# Design review: a nanobody against a TerB family tellurite resistance protein

The target is a TerB family tellurite resistance protein from Flavobacteriia.

Target sequence: MKDYKTNWTKDEFKAYLLIYCANADFDESKEEKTFIKSHTTIENFDDIQREFDEDSDFTSIQKIQWSLNNHGYTESETEVLLQDIKDLFVSDHHYTLLERNIYTVLKRLFKS

Starting nanobody, numbered sequentially along the chain: EVQLVESGGGLVQAGGSLRLSCVASGITFSGSWVAWYRQPPGNERDWVATIIGDFIDYADSVKGRFTVSRDNAKNTLYLQMNSLEPEDTATYYCWDRGNRIWGQGTLVTVSS

The two are predicted to dock like this:
Amino acid sequence: MKDYKTNWTKDEFKAYLLIYCANADFDESKEEKTFIKSHTTIENFDDIQREFDEDSDFTSIQKIQWSLNNHGYTESETEVLLQDIKDLFVSDHHYTLLERNIYTVLKRLFKS
Amino acid sequence: EVQLVESGGGLVQAGGSLRLSCVASGITFSGSWVAWYRQPPGNERDWVATIIGDFIDYADSVKGRFTVSRDNAKNTLYLQMNSLEPEDTATYYCWDRGNRIWGQGTLVTVSS
Repeated sequence: MKDYKTNWTKDEFKAYLLIYCANADFDESKEEKTFIKSHTTIENFDDIQREFDEDSDFTSIQKIQWSLNNHGYTESETEVLLQDIKDLFVSDHHYTLLERNIYTVLKRLFKS
Repeated sequence: EVQLVESGGGLVQAGGSLRLSCVASGITFSGSWVAWYRQPPGNERDWVATIIGDFIDYADSVKGRFTVSRDNAKNTLYLQMNSLEPEDTATYYCWDRGNRIWGQGTLVTVSS
């Protein structure tokens, strides 16, 4: 059993996932942070951000995969998460090549 | 200082093979999201291959011909390129998400 279990709510998981994605181009923008806060209903955003900041990239990916597998996400709920990631990436008025590739790889990872 | 250095590029005839290397210093590839990209002359940078932990995937145009791998002991990412075609001509870049860095690129030229 892996030590990457999370006790997140679905909204906390979504916040963590979107924070992970916002750091794909190495800087979480004000626009991206605003997007994340408006698309989650959590009061503990700073705690989730801090957890992300302390996690290695490997740990982050393991937590995300564990949460997807153990929160009972349906195929349609996964598509909603993927759409939220795409909307995050366009929120700063650019959908860069790197962000397009990250979206593509995450989509493949989530369906694996 | 974290640094990625690609090597192994060169001129090769169609049908030939090359092995690219990307050596990281300052931090390790282990557990990180790492990838190869390429930029054909006069075109935008395209995704080639990705490793995320145990997950590996390829762009459709290179599946079956290219193999990405890494050697954690040598802190090195590899791209084995077989059955090379002229359209594989590009500068190849490695990318490390966890370390937030691109390499400088290595040129591959495939002659017909």

All structures and binding effects here are computed, and only experiment could confirm them.

## Round 1: I52L

The I52L variant is predicted to bind about as strongly as its parent, the starting design. Binder Ile52, in CDR2, rests against target Ile61, and leucine does the same. The two side chains are alike in size and hydrophobicity, which probably explains the tie. The parent keeps Ile52.

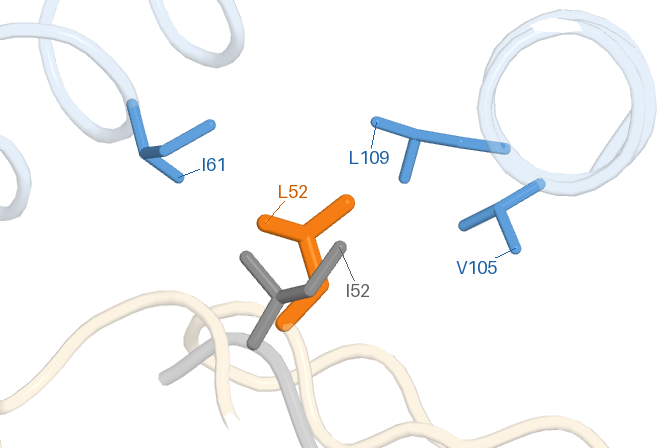
I52L beside target Ile61, Val105 and Leu109, with the old side chain in gray, the new one in orange and target residues in blue. These views use one predicted model apiece and draw its polar contacts as dashes; the text follows the consensus of the predictions, so the two can differ.

## Round 2: W33L/R97F

In the W33L/R97F variant, the binder's predicted hold on the target is far weaker. In the parent, CDR1 Trp33 covers target Tyr20, Ile102, Val105 and Leu106. CDR3 Arg97 lies against target Tyr20, hydrogen-bonds to its backbone and forms a salt bridge with target Asp57.

The variant cannot be placed reliably and is dropped. Leucine offers less surface than tryptophan, and phenylalanine lacks arginine's polar chemistry, so either replacement could be responsible.

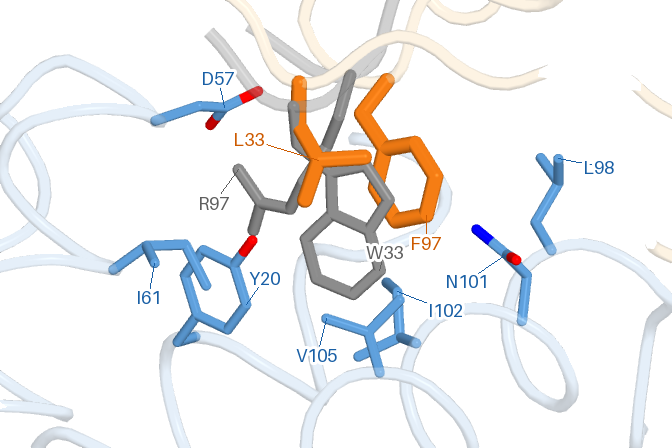
W33L/R97F with target residues including Tyr20, Asp57, Ile102 and Val105.

## Round 3: G31T/R97N

Judged against the parent, G31T/R97N reduces computed binding. In CDR1, Thr31 settles against target Phe58, which Gly31 only grazes. Binder Asn97 hydrogen-bonds to target Tyr20 but gives up arginine's packing there and its salt bridge to target Asp57.

Elsewhere, binder Trp47 reaches target Thr104, and binder Arg100 gains hydrogen bonds to the backbone of target Asn23 and Ala24. Losing Arg97 plausibly outweighs these additions, though neither replacement is isolated. Neither is kept.

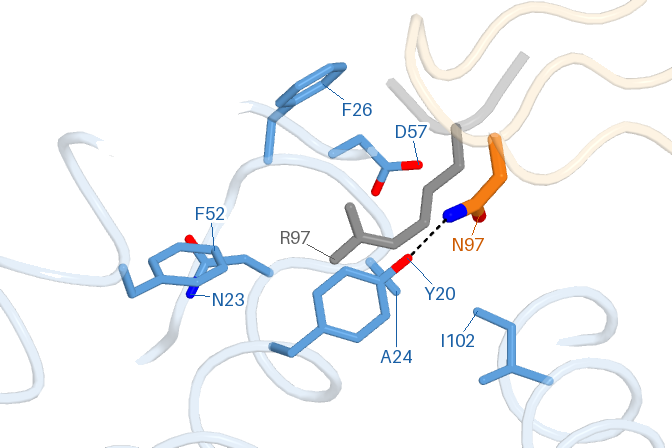
R97N among target Tyr20, Asn23, Ala24, Phe26 and Asp57.

## Round 4: W33V/I52F

Were the binder to take on W33V/I52F, the expected result would be weaker binding. Of the target patch under binder Trp33, valine reaches only Val105, while binder Phe52 extends beyond target Ile61 to Arg108 and Leu109.

The whole binder shifts: its Trp47 trades target Val105 and Arg108 for target Arg100, its Thr50 moves from target Val105 to Asn101, and its Tyr37 picks up target Leu97. Added bulk at position 52 apparently cannot make up for bulk removed at 33, and the parent stands.

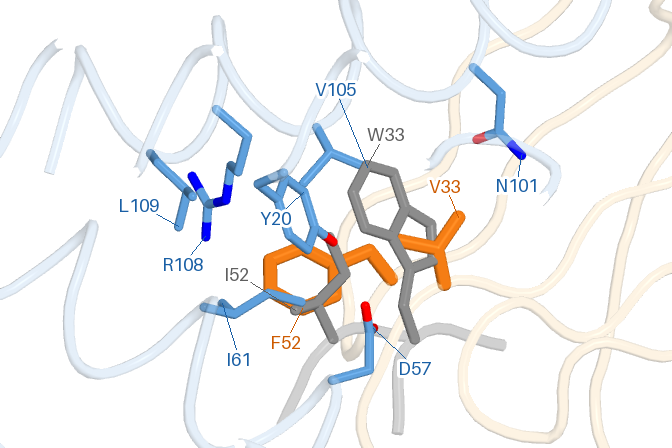
W33V/I52F with target Tyr20, Ile61, Val105, Arg108 and Leu109.

## Round 5: I52T

The modelled effect of I52T on binding is strongly detrimental. Binder Ile52 makes a nonpolar contact with target Ile61, whereas the threonine variant yields no trustworthy arrangement of the complex. Since leucine is tolerated here, threonine is probably too short or too polar for this surface. Ile52 stays.

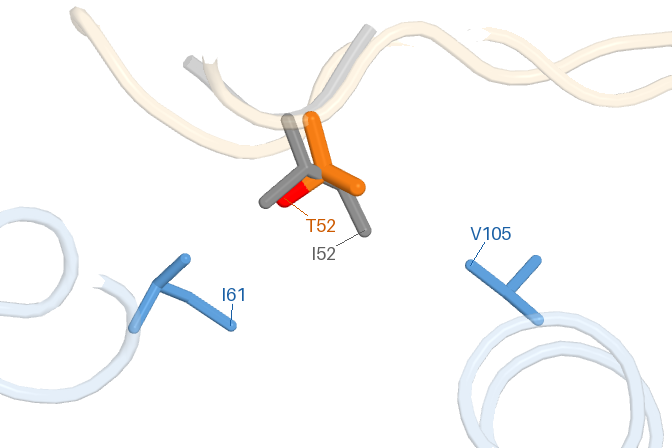
I52T next to target Ile61 and Val105.

## Round 6: W33I/W95Y

If we introduce W33I/W95Y, we see much looser predicted binding. Binder Trp95, in CDR3, sits against target Phe26, Leu98 and Ile102, adjoining the patch covered by binder Trp33. With both replaced, the binder's position is uncertain. The smaller side chains may leave this hydrophobic surface poorly filled, but their shares of the loss cannot be separated. Both tryptophans remain.

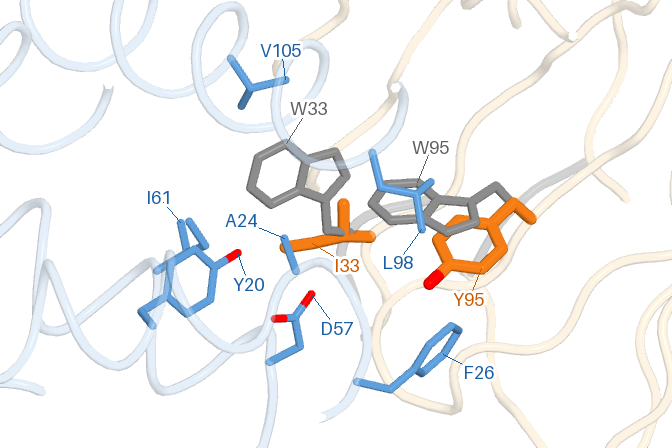
W33I/W95Y with target Tyr20, Phe26, Leu98 and Val105.

## Round 7: R97S

The R97S variant is predicted to bind far less strongly than the parent. No dependable model of its contacts emerges, but serine is uncharged and probably too short to link target Tyr20 and Asp57 as binder Arg97 does. Made alone, this replacement points directly to the arginine's value, without distinguishing its charge from its reach. Arg97 is retained.

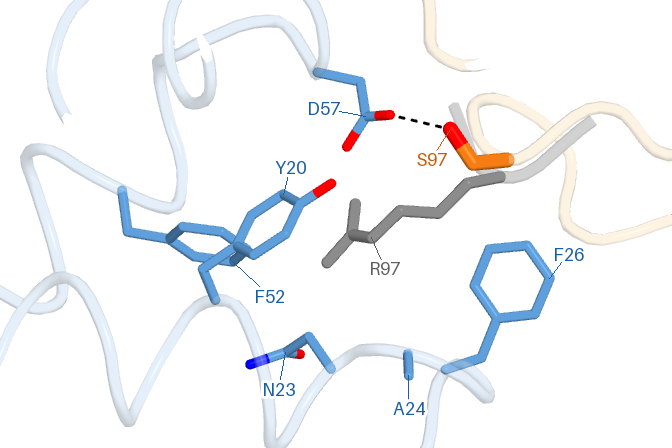
R97S near target Tyr20, Asn23 and Asp57.

## Round 8: R100M

With R100M, the binder's computed hold on the target is essentially unchanged. In CDR3, Arg100 hydrogen-bonds to target Asn23 and the backbone of Phe26, and also leans on Phe26. Methionine loses those bonds but lies along target Ala24, Asp25 and Phe26. The hydrogen bonds thus seem dispensable when a long side chain maintains the packing. The replacement is not adopted.

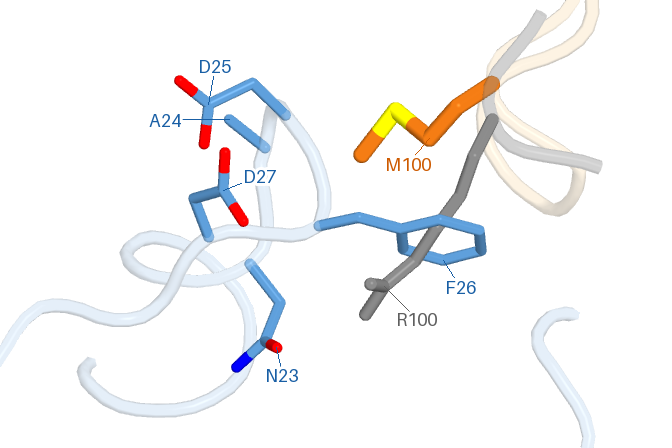
R100M alongside target Asn23, Ala24, Asp25, Phe26 and Asp27.

## Round 9: T50Y

Relative to the parent, the predicted effect of T50Y is a reduction in binding. Threonine and tyrosine at this CDR2 position both contact target Val105, so the differences lie elsewhere. Binder Phe55 leaves target Arg108 and Ser112 and meets Gln65, while binder Trp47 and Arg97 add packing against target Thr104 and Asp57, respectively. The large ring may displace its neighbors without finding a new partner itself. Thr50 stays.

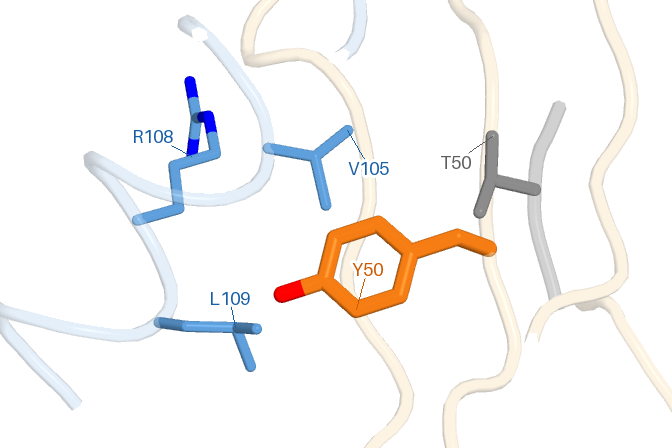
T50Y facing target Val105, Arg108 and Leu109.

## Round 10: W95I

Taking on W95I would cost the binder much of its predicted binding. The parent's Trp95 spans target Phe26, Leu98 and Ile102, and the variant has no well-defined position on the target. Isoleucine is also hydrophobic, which suggests that this site needs the broad, flat surface of the indole ring. Trp95 is kept.

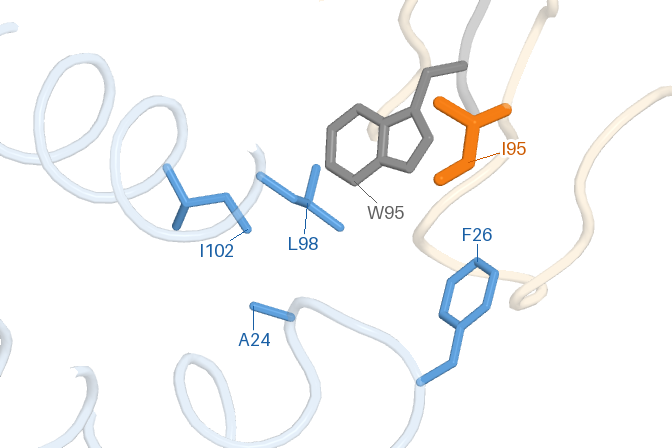
W95I with target Ala24, Phe26, Leu98 and Ile102.

## Round 11: S32P

The computed effect of S32P on binding is roughly neutral. Binder Ser32, in CDR1, only brushes target Asp57, whereas proline fits against target Asp57, Phe58 and Ile61. Binder Arg100 also gains a hydrogen bond to the backbone of target Asn23. These added contacts bring no evident benefit, so the parent is unchanged.

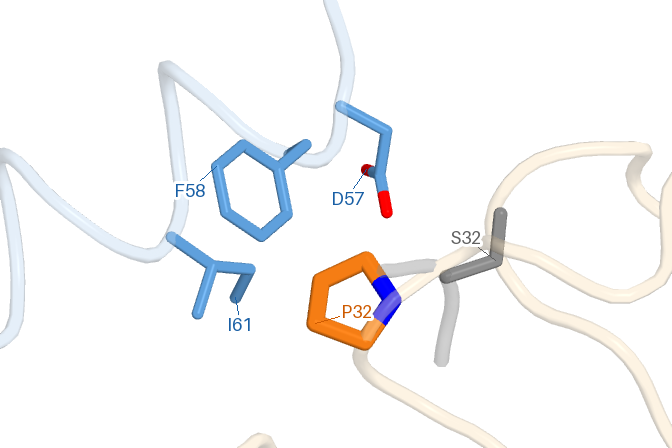
S32P beside target Asp57, Phe58 and Ile61.

## Round 12: W33M

Introducing W33M gives looser predicted binding. The variant's placement is too uncertain to assign contacts to Met33. A flexible, narrow methionine probably covers target Tyr20, Ile102, Val105 and Leu106 less well than a rigid tryptophan. This isolates a cost at binder position 33, consistent with the paired replacements that put leucine, valine or isoleucine there. Trp33 remains.

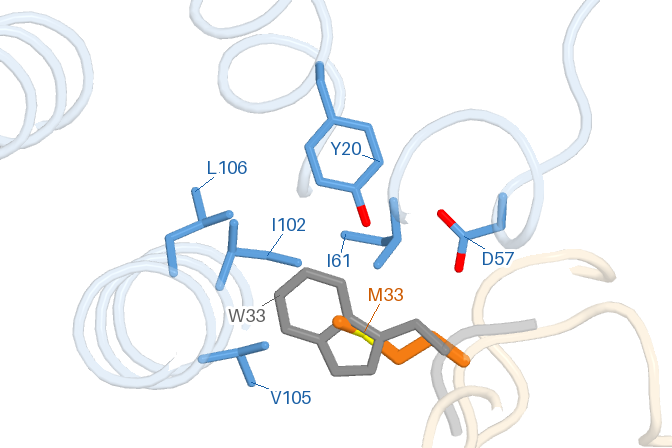
W33M against target Tyr20, Ile102, Val105 and Leu106.

## Round 13: S32G

The S32G variant is predicted to bind more strongly than the parent. Where binder Ser32 skims target Asp57, glycine makes glancing contact with target Asp57, Phe58 and Ile61. Binder Arg100 gains a hydrogen bond to the backbone of target Asn23, but it does so with S32P too, so the contacts do not explain the gain. Glycine's backbone freedom may help CDR1 seat the neighboring Trp33. The S32G variant becomes the parent.

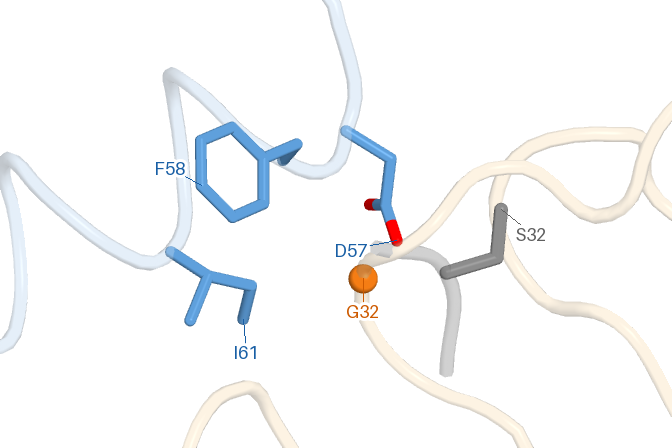
S32G beside target Asp57, Phe58 and Ile61.

## Round 14: F55P/R100A

In the F55P/R100A variant, the modelled hold on the target is much weaker. The parent's CDR2 Phe55 lies across target Arg108, Leu109 and Ser112. Its Arg100 now hydrogen-bonds to target Asn23, rests along Asn23, Asp25 and Phe26, and forms a salt bridge with Asp27.

No reliable complex is obtained for the variant, which is discarded. Both replacements remove considerable side-chain surface, and proline may also distort CDR2, so neither alone can be blamed.

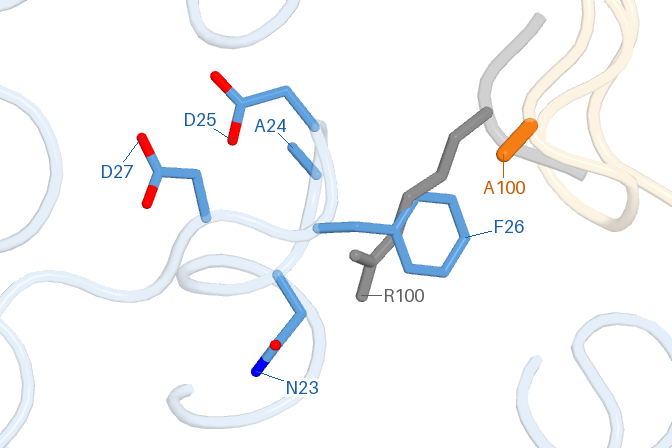
R100A with target Asn23, Asp25, Phe26 and Asp27.

## Round 15: F55V/R100D

Compared with the parent, F55V/R100D brings a large reduction in expected binding. Again the bound arrangement is unresolved. Valine probably cannot match the reach of binder Phe55 over target Arg108, Leu109 and Ser112, and aspartate would bring a negative charge near target Asp25 and Asp27. Either could contribute, and neither replacement is carried forward.

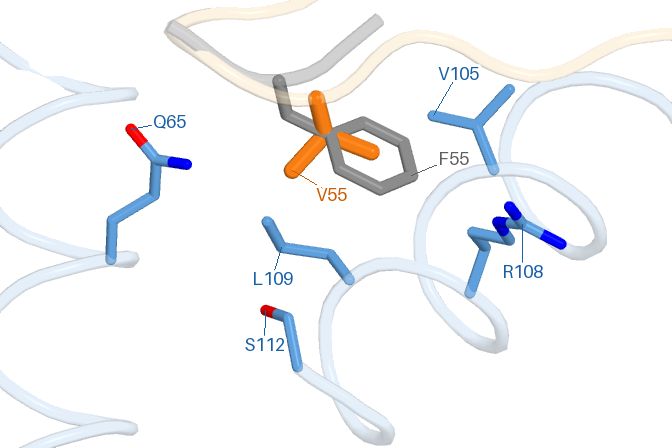
F55V with target Gln65, Val105, Arg108, Leu109 and Ser112.

## Round 16: G31E/I52M

Were the binder to adopt G31E/I52M, predicted binding would hardly change. Binder Glu31 makes fuller contact with target Phe58 than glycine does, and Met52 preserves isoleucine's contact with target Ile61. Methionine seems to be another acceptable hydrophobic residue at 52, although opposing effects of the two replacements could cancel. The parent still carries only S32G.

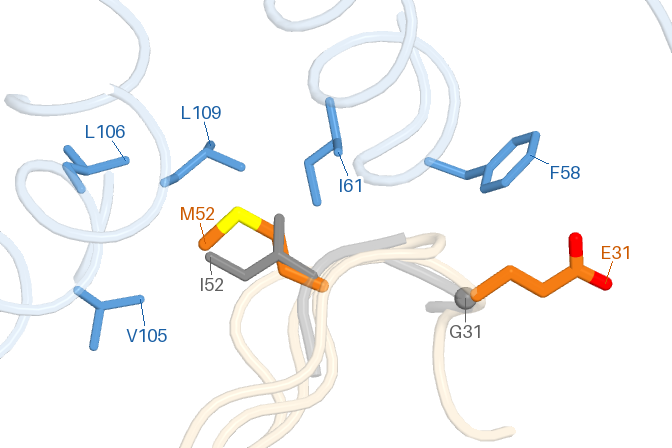
G31E/I52M with target Phe58, Ile61, Leu106 and Leu109.

## Round 17: R100K

The modelled effect of R100K on binding is about neutral. Lysine keeps binder Arg100's contact with target Phe26 and its salt bridge to Asp27, but loses the hydrogen bonds to Asn23 and the packing along Asn23 and Asp25. As with methionine, reaching target Phe26 appears to matter more than reproducing arginine's bonds. Arg100 stays.

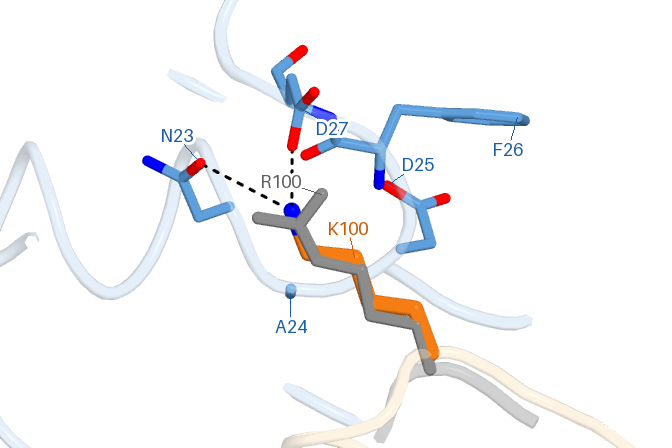
R100K alongside target Asn23, Asp25, Phe26 and Asp27.

## Round 18: I52M/D57T

If we introduce I52M/D57T, we see tighter predicted binding. Binder Met52 keeps isoleucine's contact with target Ile61 and this time also reaches Leu106 and Leu109. In CDR2, the salt bridge from binder Asp57 to target Arg108 gives way to a threonine that hydrogen-bonds to Arg108 and nestles against it and Val105.

Binder Tyr37 adds contact with target Leu97 and a hydrogen bond to Asn101, and binder Phe55 exchanges target Ser112 for Val105. Binder Trp95 loses target Ile102, and binder Arg100 loses its bond to the target Asn23 backbone.

The neutral result with I52M in round 16 hints that Thr57 matters, perhaps by suiting a partly nonpolar surface, but D57T is not tested alone. Both replacements enter the parent.

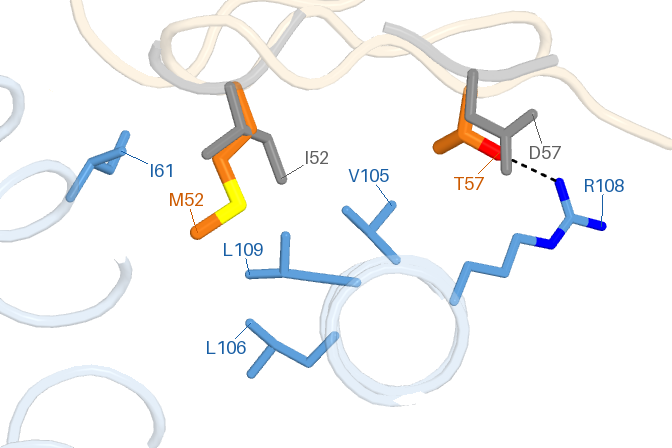
I52M/D57T with target Ile61, Val105, Leu106, Arg108 and Leu109.

## Round 19: R100L

The R100L variant is predicted to bind about as strongly as the new parent. Here binder Arg100 simply rests on target Phe26, and leucine contacts both Phe26 and Asp25. Binder Trp95 loses touch with target Phe26, and binder Lys63 comes near the similarly charged target Arg108. The tie again suggests that position 100 needs no positive charge. R100L is not adopted.

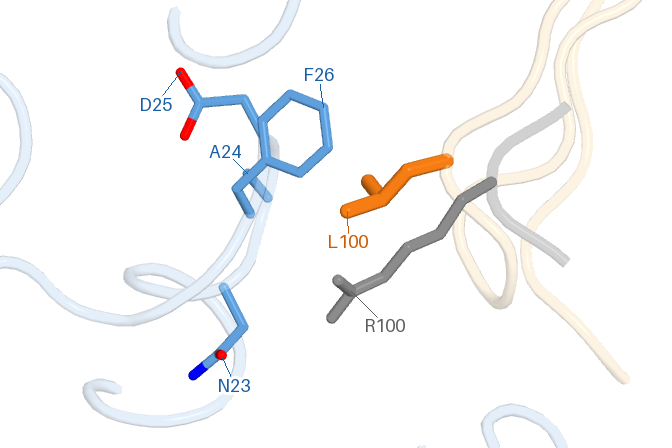
R100L next to target Asn23, Ala24, Asp25 and Phe26.

## The resulting design

The best design is S32G/I52M/D57T, from round 18. It is predicted to bind far better than the starting nanobody, with moderate confidence in the modelled interface.

Final sequence: EVQLVESGGGLVQAGGSLRLSCVASGITFSGGWVAWYRQPPGNERDWVATIMGDFITYADSVKGRFTVSRDNAKNTLYLQMNSLEPEDTATYYCWDRGNRIWGQGTLVTVSS

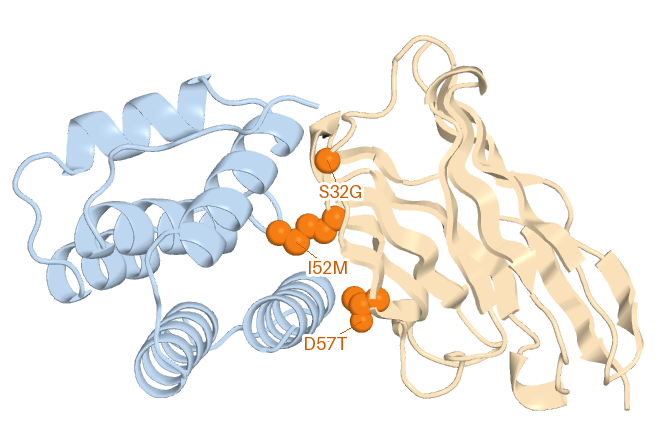
The whole final complex, with the target in pale blue, the binder in pale orange and the S32G/I52M/D57T replacements as orange spheres.

## What this target wants from a binder

The predictions favor broad aromatic coverage of the target's hydrophobic surface: binder Trp33 over target Tyr20, Ile102 and Val105, and binder Trp95 over target Phe26 and Leu98. They also favor binder Arg97, whose length and charge connect target Tyr20 and Asp57. Replacing any of these alone lowers computed binding, severely for W95I and R97S.

In CDR2, the models prefer threonine over tyrosine at 50 and a medium-sized hydrophobic residue at 52, facing target Ile61. The best combination tried is Met52 with Thr57, which engages target Val105 and Arg108. Binder Phe55 is worth preserving, though it is only replaced together with Arg100. Binder Tyr37, Trp47, Tyr58 and Asp60 also meet the helical stretch from target Leu97 to Arg108, but their importance is untested.

At binder position 32, glycine is predicted to outperform serine, while proline makes fuller contact to no advantage. Position 100 accepts arginine, lysine, methionine or leucine, all of which reach target Phe26.

The predictions argue against shrinking the binder's Trp33, Trp95 or Arg97, placing a small polar residue at 52, or adding a bulky ring at 50. Alanine or aspartate at 100 and proline or valine at 55 also deserve caution, although that evidence comes only from paired replacements.